Researcher: An arginine sits among the loops of the site on our target, a cupin domain protein from Alistipes. The binder is a nanobody, numbered sequentially along its chain rather than by an antibody scheme.

Target sequence: MSRNPLRELRGDPGGESGGVVSADSREARTGSTTIVDTSESWDGTALPSYPAGTPRITILRITIAPGERLAMHRHPVINAGVVLQGELTVVAENGLSKTFSAGSGIVELVNTFHYGENQGTVPVDLVMFYAGGADLPLSVKR

Starting nanobody: QVQLQESGGGLVQAGGSLRLSCAASGSISSSDFMGWYRQAPGKQREFVAISRDGSTQYAGSVKGRFTISRDNAKNTVYLQMNSLEPEDTAVYYCNVLKKEDEYWGQGTQVTVSA

Here is the predicted structure of the unmutated complex.
Amino acid sequence: MSRNPLRELRGDPGGESGGVVSADSREARTGSTTIVDTSESWDGTALPSYPAGTPRITILRITIAPGERLAMHRHPVINAGVVLQGELTVVAENGLSKTFSAGSGIVELVNTFHYGENQGTVPVDLVMFYAGGADLPLSVKR
Amino acid sequence: QVQLQESGGGLVQAGGSLRLSCAASGSISSSDFMGWYRQAPGKQREFVAISRDGSTQYAGSVKGRFTISRDNAKNTVYLQMNSLEPEDTAVYYCNVLKKEDEYWGQGTQVTVSA
């Protein structure tokens, strides 16, 4: 079903002065905001098509301890997500890198080798969605 | 078990073209990934192009210049390389990903002179 009636929820008006308004003094508004909307991975490379055949959705909750670097790998499927805590640094095989803060969306590299690391002092926590197929792995190391 | 044999590498002047081929032995379906990676001297192996079920993807550095194609009847993947630049000099490796099983060829040298 389409999701057409949601309008962008505006937050509190800019320029509100003085005190902090608690959640109890305001009713929540229905709405949405865009975190990411693109046809490219974070390095500007065009994404491949979605796989043909029966889709297979996987959602992972991933935690990366402070100072930890994950192994170099690639994804044969489109994957995207949101950083929930900390700052994730992703380094591509050609040395290009990008750091994603909490609340940021990430559209990860597809077929290009990369690794993620936590250069900070707070755990990185993120949710990643994989748009895969029945016989497709989520990642291939090395 | 899949074995891969690359061919078509060689020496070419900048601006020239080459066509690489990779023939696979064994059972390969259109839903298996077939593609190309390359390794320049002193660098790590990097992605070039990949194909599955008619879908293709290219590294940004080769998009518009290189074209991947497949002949499924011959279990062969091709890489047409046009407008070659010296930075394309590398050993080009054929890659097959069949479910979780990954296969690599021995590589073919491409050298692009200025």

How do the two meet?

Modeller: That arginine, target R74, forms a salt bridge with binder E102 and hydrogen bonds with binder Y37 and N95. Target N111 contacts binder Y37, F47, I50 and Q57, so the framework takes part alongside the CDR loops. All structures and binding outcomes here are computed rather than measured.

Researcher: Does S55→T, in CDR2, improve recognition of the target?

Modeller: No, predicted recognition is far worse. Binder S55 only grazes target S49, yet with threonine the nanobody has no reliable placement. The hydroxyl remains, so the added methyl may be the trouble, but such a light contact explains little.

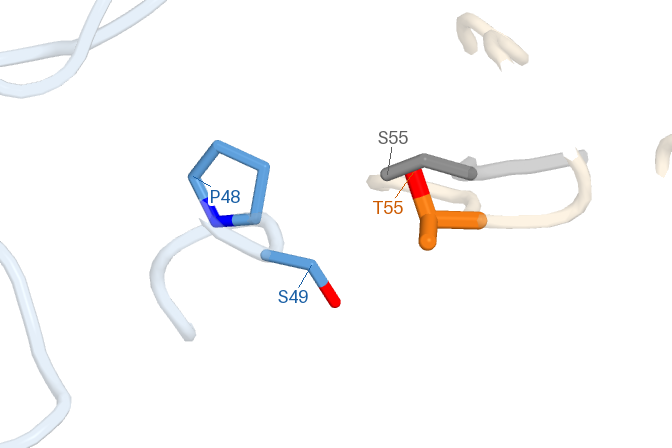
S55→T is shown near target P48 and S49, with the old side chain gray, the new one orange and target residues blue. In every panel, a dashed line is a polar contact in that particular model; only those that persist from model to model count as bonds in the text.

Researcher: Would E102→W, in CDR3, make the binder better?

Modeller: Probably not; it looks much worse. The glutamate pairs with target R74, whereas the mutant yields no trustworthy complex. Trading a complementary charge for a bulky neutral ring is the likely cost.

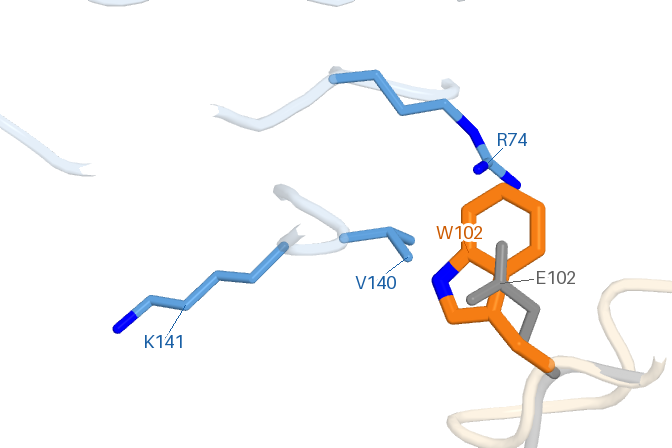
E102→W is overlaid on the earlier pose beside target R74, V140 and K141.

Researcher: Does binding survive I50→Q, in CDR2, intact?

Modeller: No, it is predicted to weaken sharply. Binder I50 rests against target N111, and with glutamine the docking becomes uncertain. Although two amides could hydrogen-bond, this spot seems to prefer nonpolar packing.

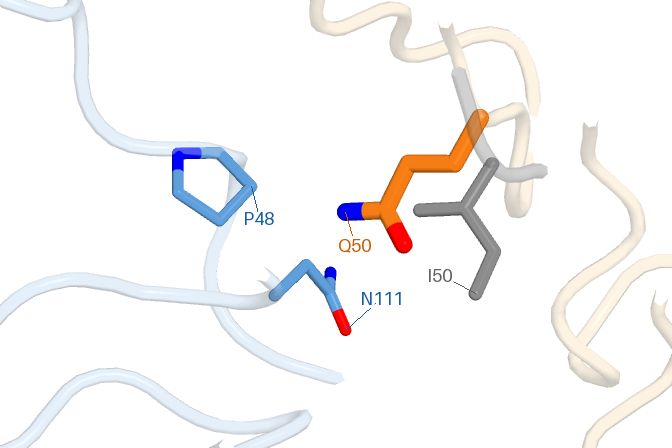
I50→Q is shown with target P48 and N111.

Researcher: Does the CDR3 mutant L97→R show enhanced affinity over the incumbent, our best design so far?

Modeller: No, predicted affinity is greatly diminished. The leucine lies against target P76, P137 and V140, while the mutant finds no convincing fit. A long, charged side chain probably suits that nonpolar patch poorly, especially with target R74 nearby.

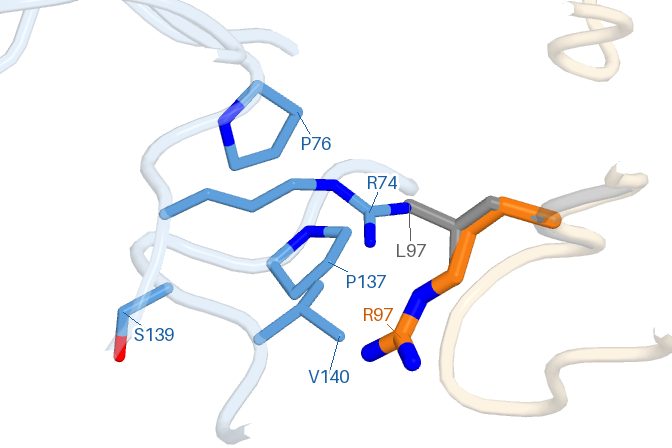
L97→R is overlaid on the earlier pose among target R74, P76, P137 and V140.

Researcher: Does R52→K, in CDR2, confer improved recognition?

Modeller: No, modelled recognition falls steeply. Binder R52 leans on target L136, and lysine leaves the complex poorly defined. Both are positive, which suggests that arginine's reach or flat guanidinium group matters beyond its charge.

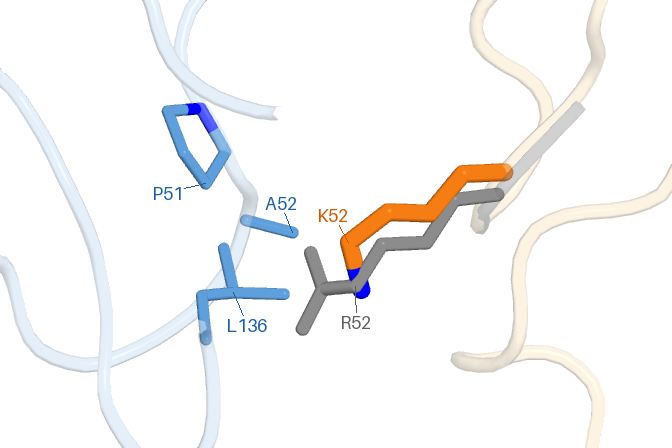
R52→K is shown with target P51, A52 and L136.

Researcher: Would Q57→Y, also in CDR2, make a better binder?

Modeller: Probably not; the prediction is far worse. Binder Q57 touches target P48 and hydrogen-bonds to target N111 and the backbone of V110. No dependable arrangement emerges with tyrosine, whose large ring presumably cannot reproduce the amide's bonds.

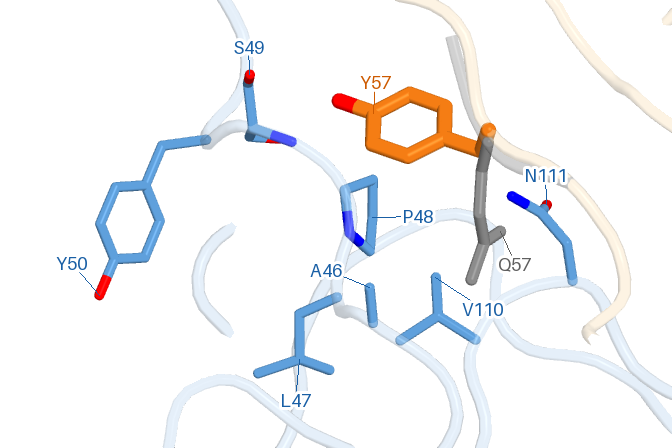
Q57→Y is overlaid on the earlier pose near target P48, V110 and N111.

Researcher: Does binding survive F33→S, in CDR1, intact?

Modeller: Yes, and it is predicted to improve. The phenylalanine lies against target P76 and L136, while serine makes no lasting contact. Elsewhere, binder Q44 now meets target R142 and binder D53 meets target A52, so removing the ring may let the nanobody settle differently. This mutant becomes the incumbent.

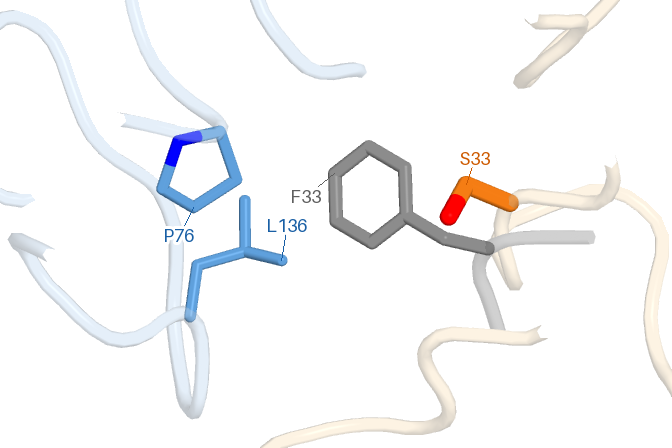
F33→S is shown with target P76 and L136.

Researcher: Does D53→Y, in CDR2, enhance affinity over that incumbent?

Modeller: No, expected affinity is much lower. Binder D53 sits against target A52, and the tyrosine mutant cannot be placed with confidence. Either the added bulk or the lost charge could be responsible.

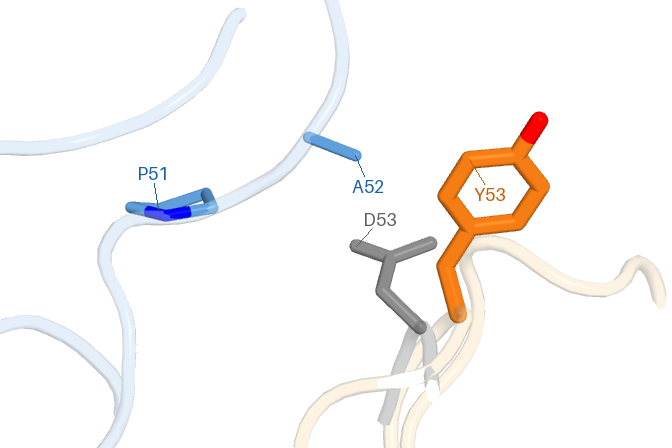
D53→Y is shown with target P51 and A52.

Researcher: Does T56→I, in the same loop, improve recognition?

Modeller: Yes, predicted recognition improves. Neither residue keeps a steady contact with the target, and a hydrogen bond from binder S55 to target S49 is lost, so the contacts do not explain the gain. The incumbent now carries F33→S + T56→I.

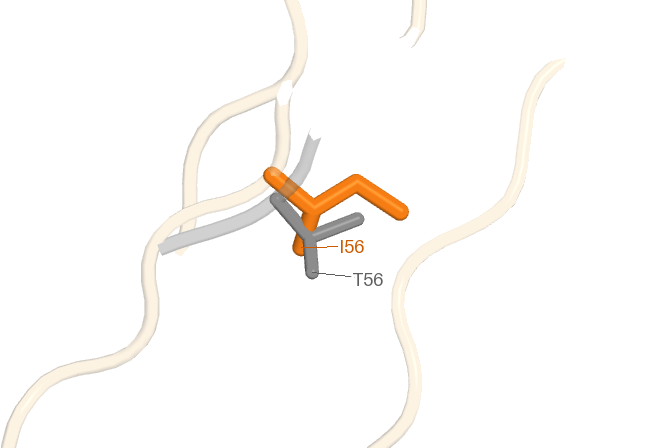
T56→I is shown with no target residue close enough to draw.

Researcher: Would D53→Y make the binder better on this new background?

Modeller: Probably not; it again looks far worse. This time tyrosine is modelled against target A52, just as aspartate is. Keeping that contact is evidently insufficient, and aspartate's size or charge may be what counts.

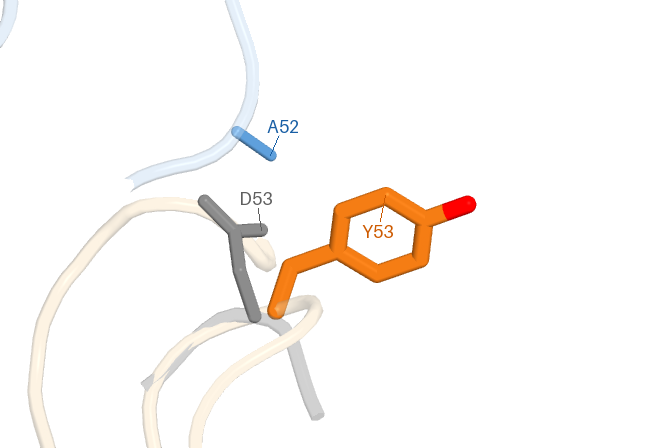
D53→Y is shown beside target A52.

Researcher: Does binding come through S55→N, in CDR2, intact?

Modeller: Yes, predicted binding is about the same. Both serine and asparagine hydrogen-bond to the backbone of target S49. Asparagine adds packing there, but binder Q57 loses its bond to the backbone of target V110, and the effects may cancel. The incumbent keeps serine.

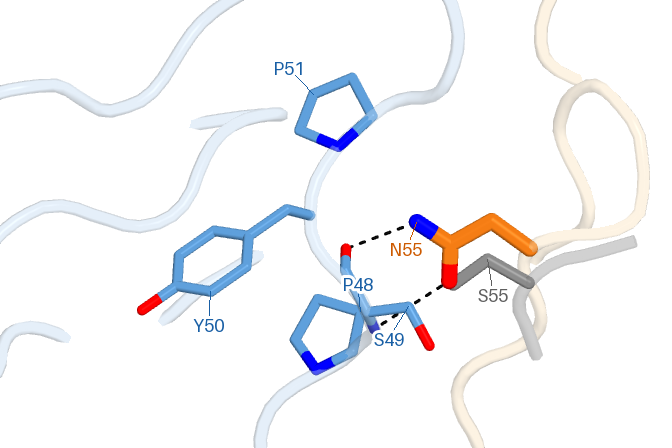
S55→N is shown with target P48, S49, Y50 and P51.

Researcher: Does the CDR3 mutant K99→V show enhanced affinity?

Modeller: No, computed affinity drops a long way. The lysine lies against target D135, whereas valine gives no credible docking. A short, branched side chain probably lacks the reach, and it offers no positive charge near that acid.

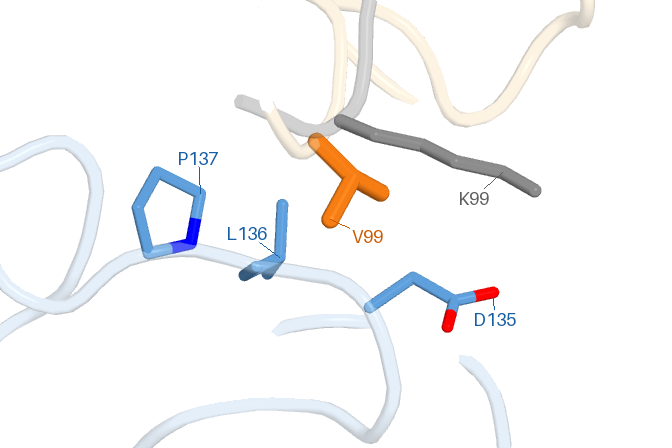
K99→V is overlaid on the earlier pose beside target D135, L136 and P137.

Researcher: Does E102→D, in CDR3, confer improved recognition?

Modeller: Yes, modelled recognition improves. Aspartate keeps the salt bridge to target R74 and adds contact with target V140. Binder W104 gains packing against target F113, binder Y37 loses its packing against R74, and a close approach of like charges between binder E46 and target E93 disappears. The shorter acid may seat this face more snugly. The substitution joins the incumbent.

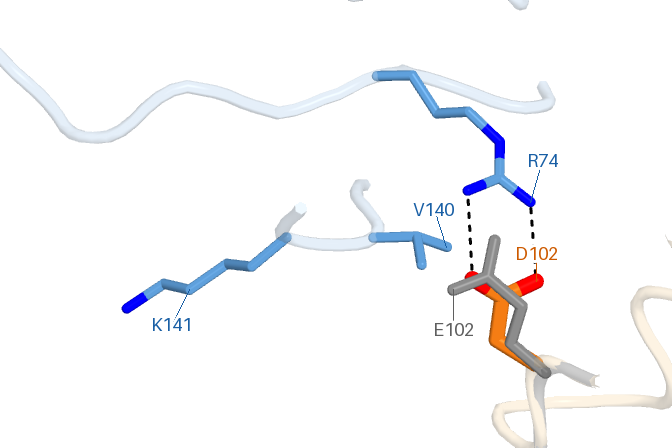
E102→D is shown with target R74, V140 and K141.

Researcher: Would Q57→T, in CDR2, make the binder better?

Modeller: Probably not; it looks much worse. In the incumbent, Q57 hydrogen-bonds to target N111 and the backbones of A46 and V110, while resting against P48 and V110. Threonine merely brushes target T45, A46 and P48, and binder R52 loses its packing with target L136. Threonine seems too short to span the network.

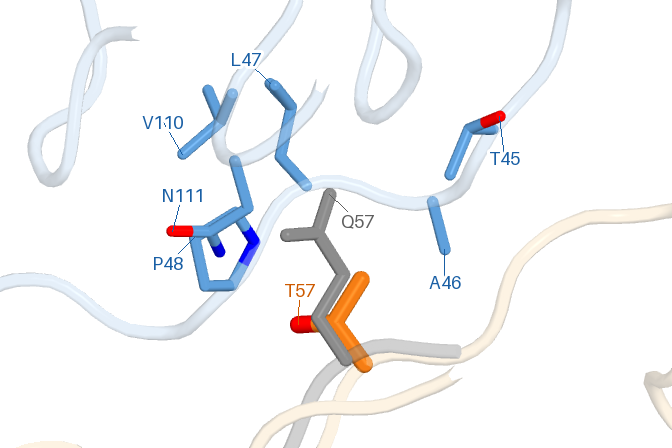
Q57→T is shown among target T45, A46, P48, V110 and N111.

Researcher: Does binding survive Q57→E intact?

Modeller: No, it is predicted to weaken severely, and glutamine's network gives way to an uncertain pose. Glutamate has nearly the same shape, but it adds a charge and lacks the amide's hydrogen-bond donor. Together with tyrosine and threonine, it suggests that both length and amide chemistry matter.

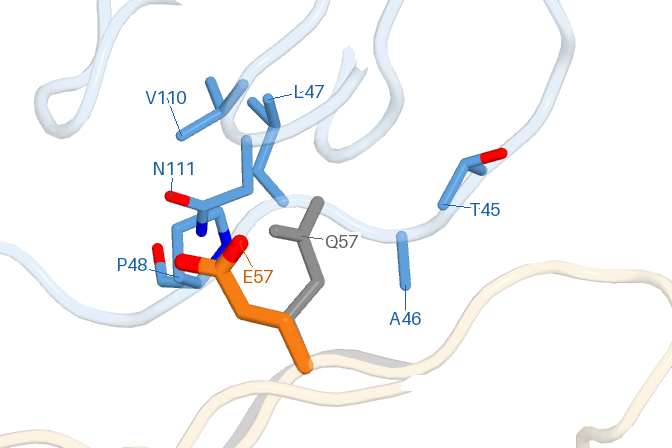
Q57→E is overlaid on the earlier pose among target A46, P48, V110 and N111.

Researcher: Does I50→T, in CDR2, enhance affinity over the incumbent?

Modeller: No, predicted affinity is far lower. Isoleucine packs against target N111, while the mutant has no well-defined placement. Threonine keeps the branching but is smaller and more polar, so, as with glutamine, lost nonpolar surface is a plausible cause.

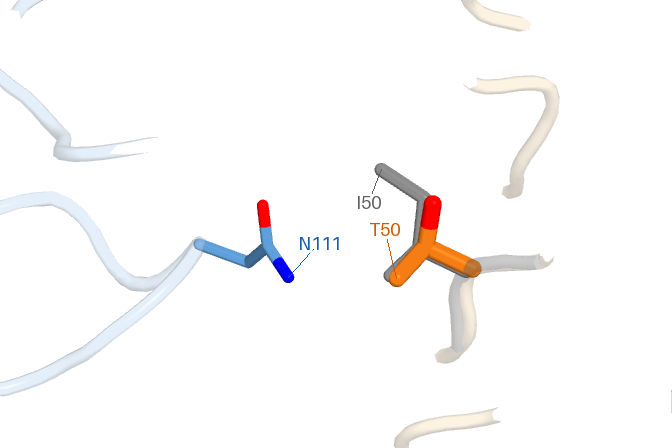
I50→T is overlaid on the earlier pose beside target N111.

Researcher: Does D53→W, in CDR2, improve recognition?

Modeller: No, predicted recognition worsens greatly. Tryptophan retains aspartate's contact with target A52, but binder R52 loses a hydrogen bond to the backbone of target P76. As with tyrosine, replacing a small acid with a large ring may disturb the loop.

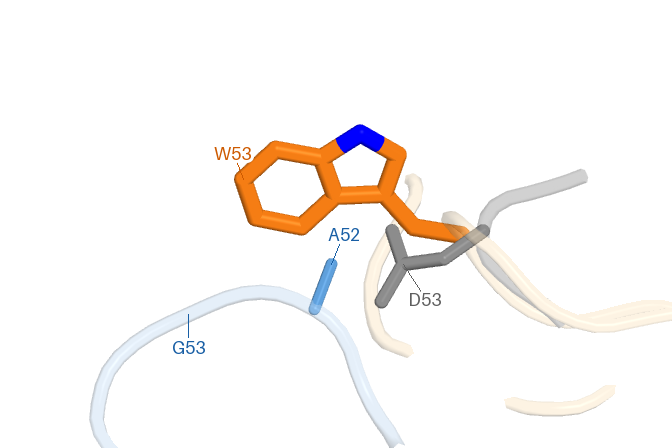
D53→W is shown with target A52 and G53.

Researcher: Which design comes out best overall?

Modeller: The one carrying F33→S + T56→I + E102→D. It is predicted to bind far better than the starting nanobody, with a confidently modelled interface.

Final sequence: QVQLQESGGGLVQAGGSLRLSCAASGSISSSDSMGWYRQAPGKQREFVAISRDGSIQYAGSVKGRFTISRDNAKNTVYLQMNSLEPEDTAVYYCNVLKKEDDYWGQGTQVTVSA

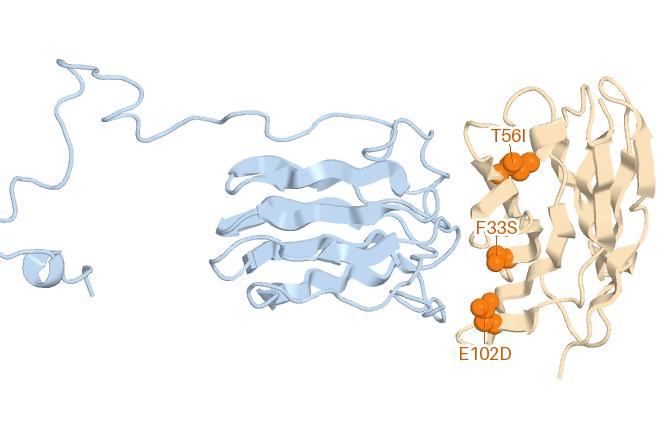
The final complex shows the target in pale blue and the binder in pale orange, with the side chains from F33→S + T56→I + E102→D as orange spheres.

Researcher: What does this target want from a binder?

Modeller: The predictions favor an acid at binder position 102, preferably aspartate, facing target R74. They favor nonpolar side chains at two spots: binder L97 against target P76, P137 and V140, and binder I50 against target N111. They also favor the amide of binder Q57 bridging the target's loops, and the long, basic R52 and K99 beside target L136 and D135. Binder Y37, F47 and N95 supply further hydrogen bonds, though no substitution tests them.

Elsewhere on the binder, the predictions prefer serine to phenylalanine at 33 and isoleucine to threonine at 56, and they accept serine or asparagine at 55. They argue against large aromatic rings at 53, 57 and 102, polar replacements at 50 and 97, and valine at 99. Even the conservative-looking R52→K, S55→T and Q57→E are substitutions to avoid, since the modelled interface seems to depend on each side chain's exact shape and hydrogen bonding.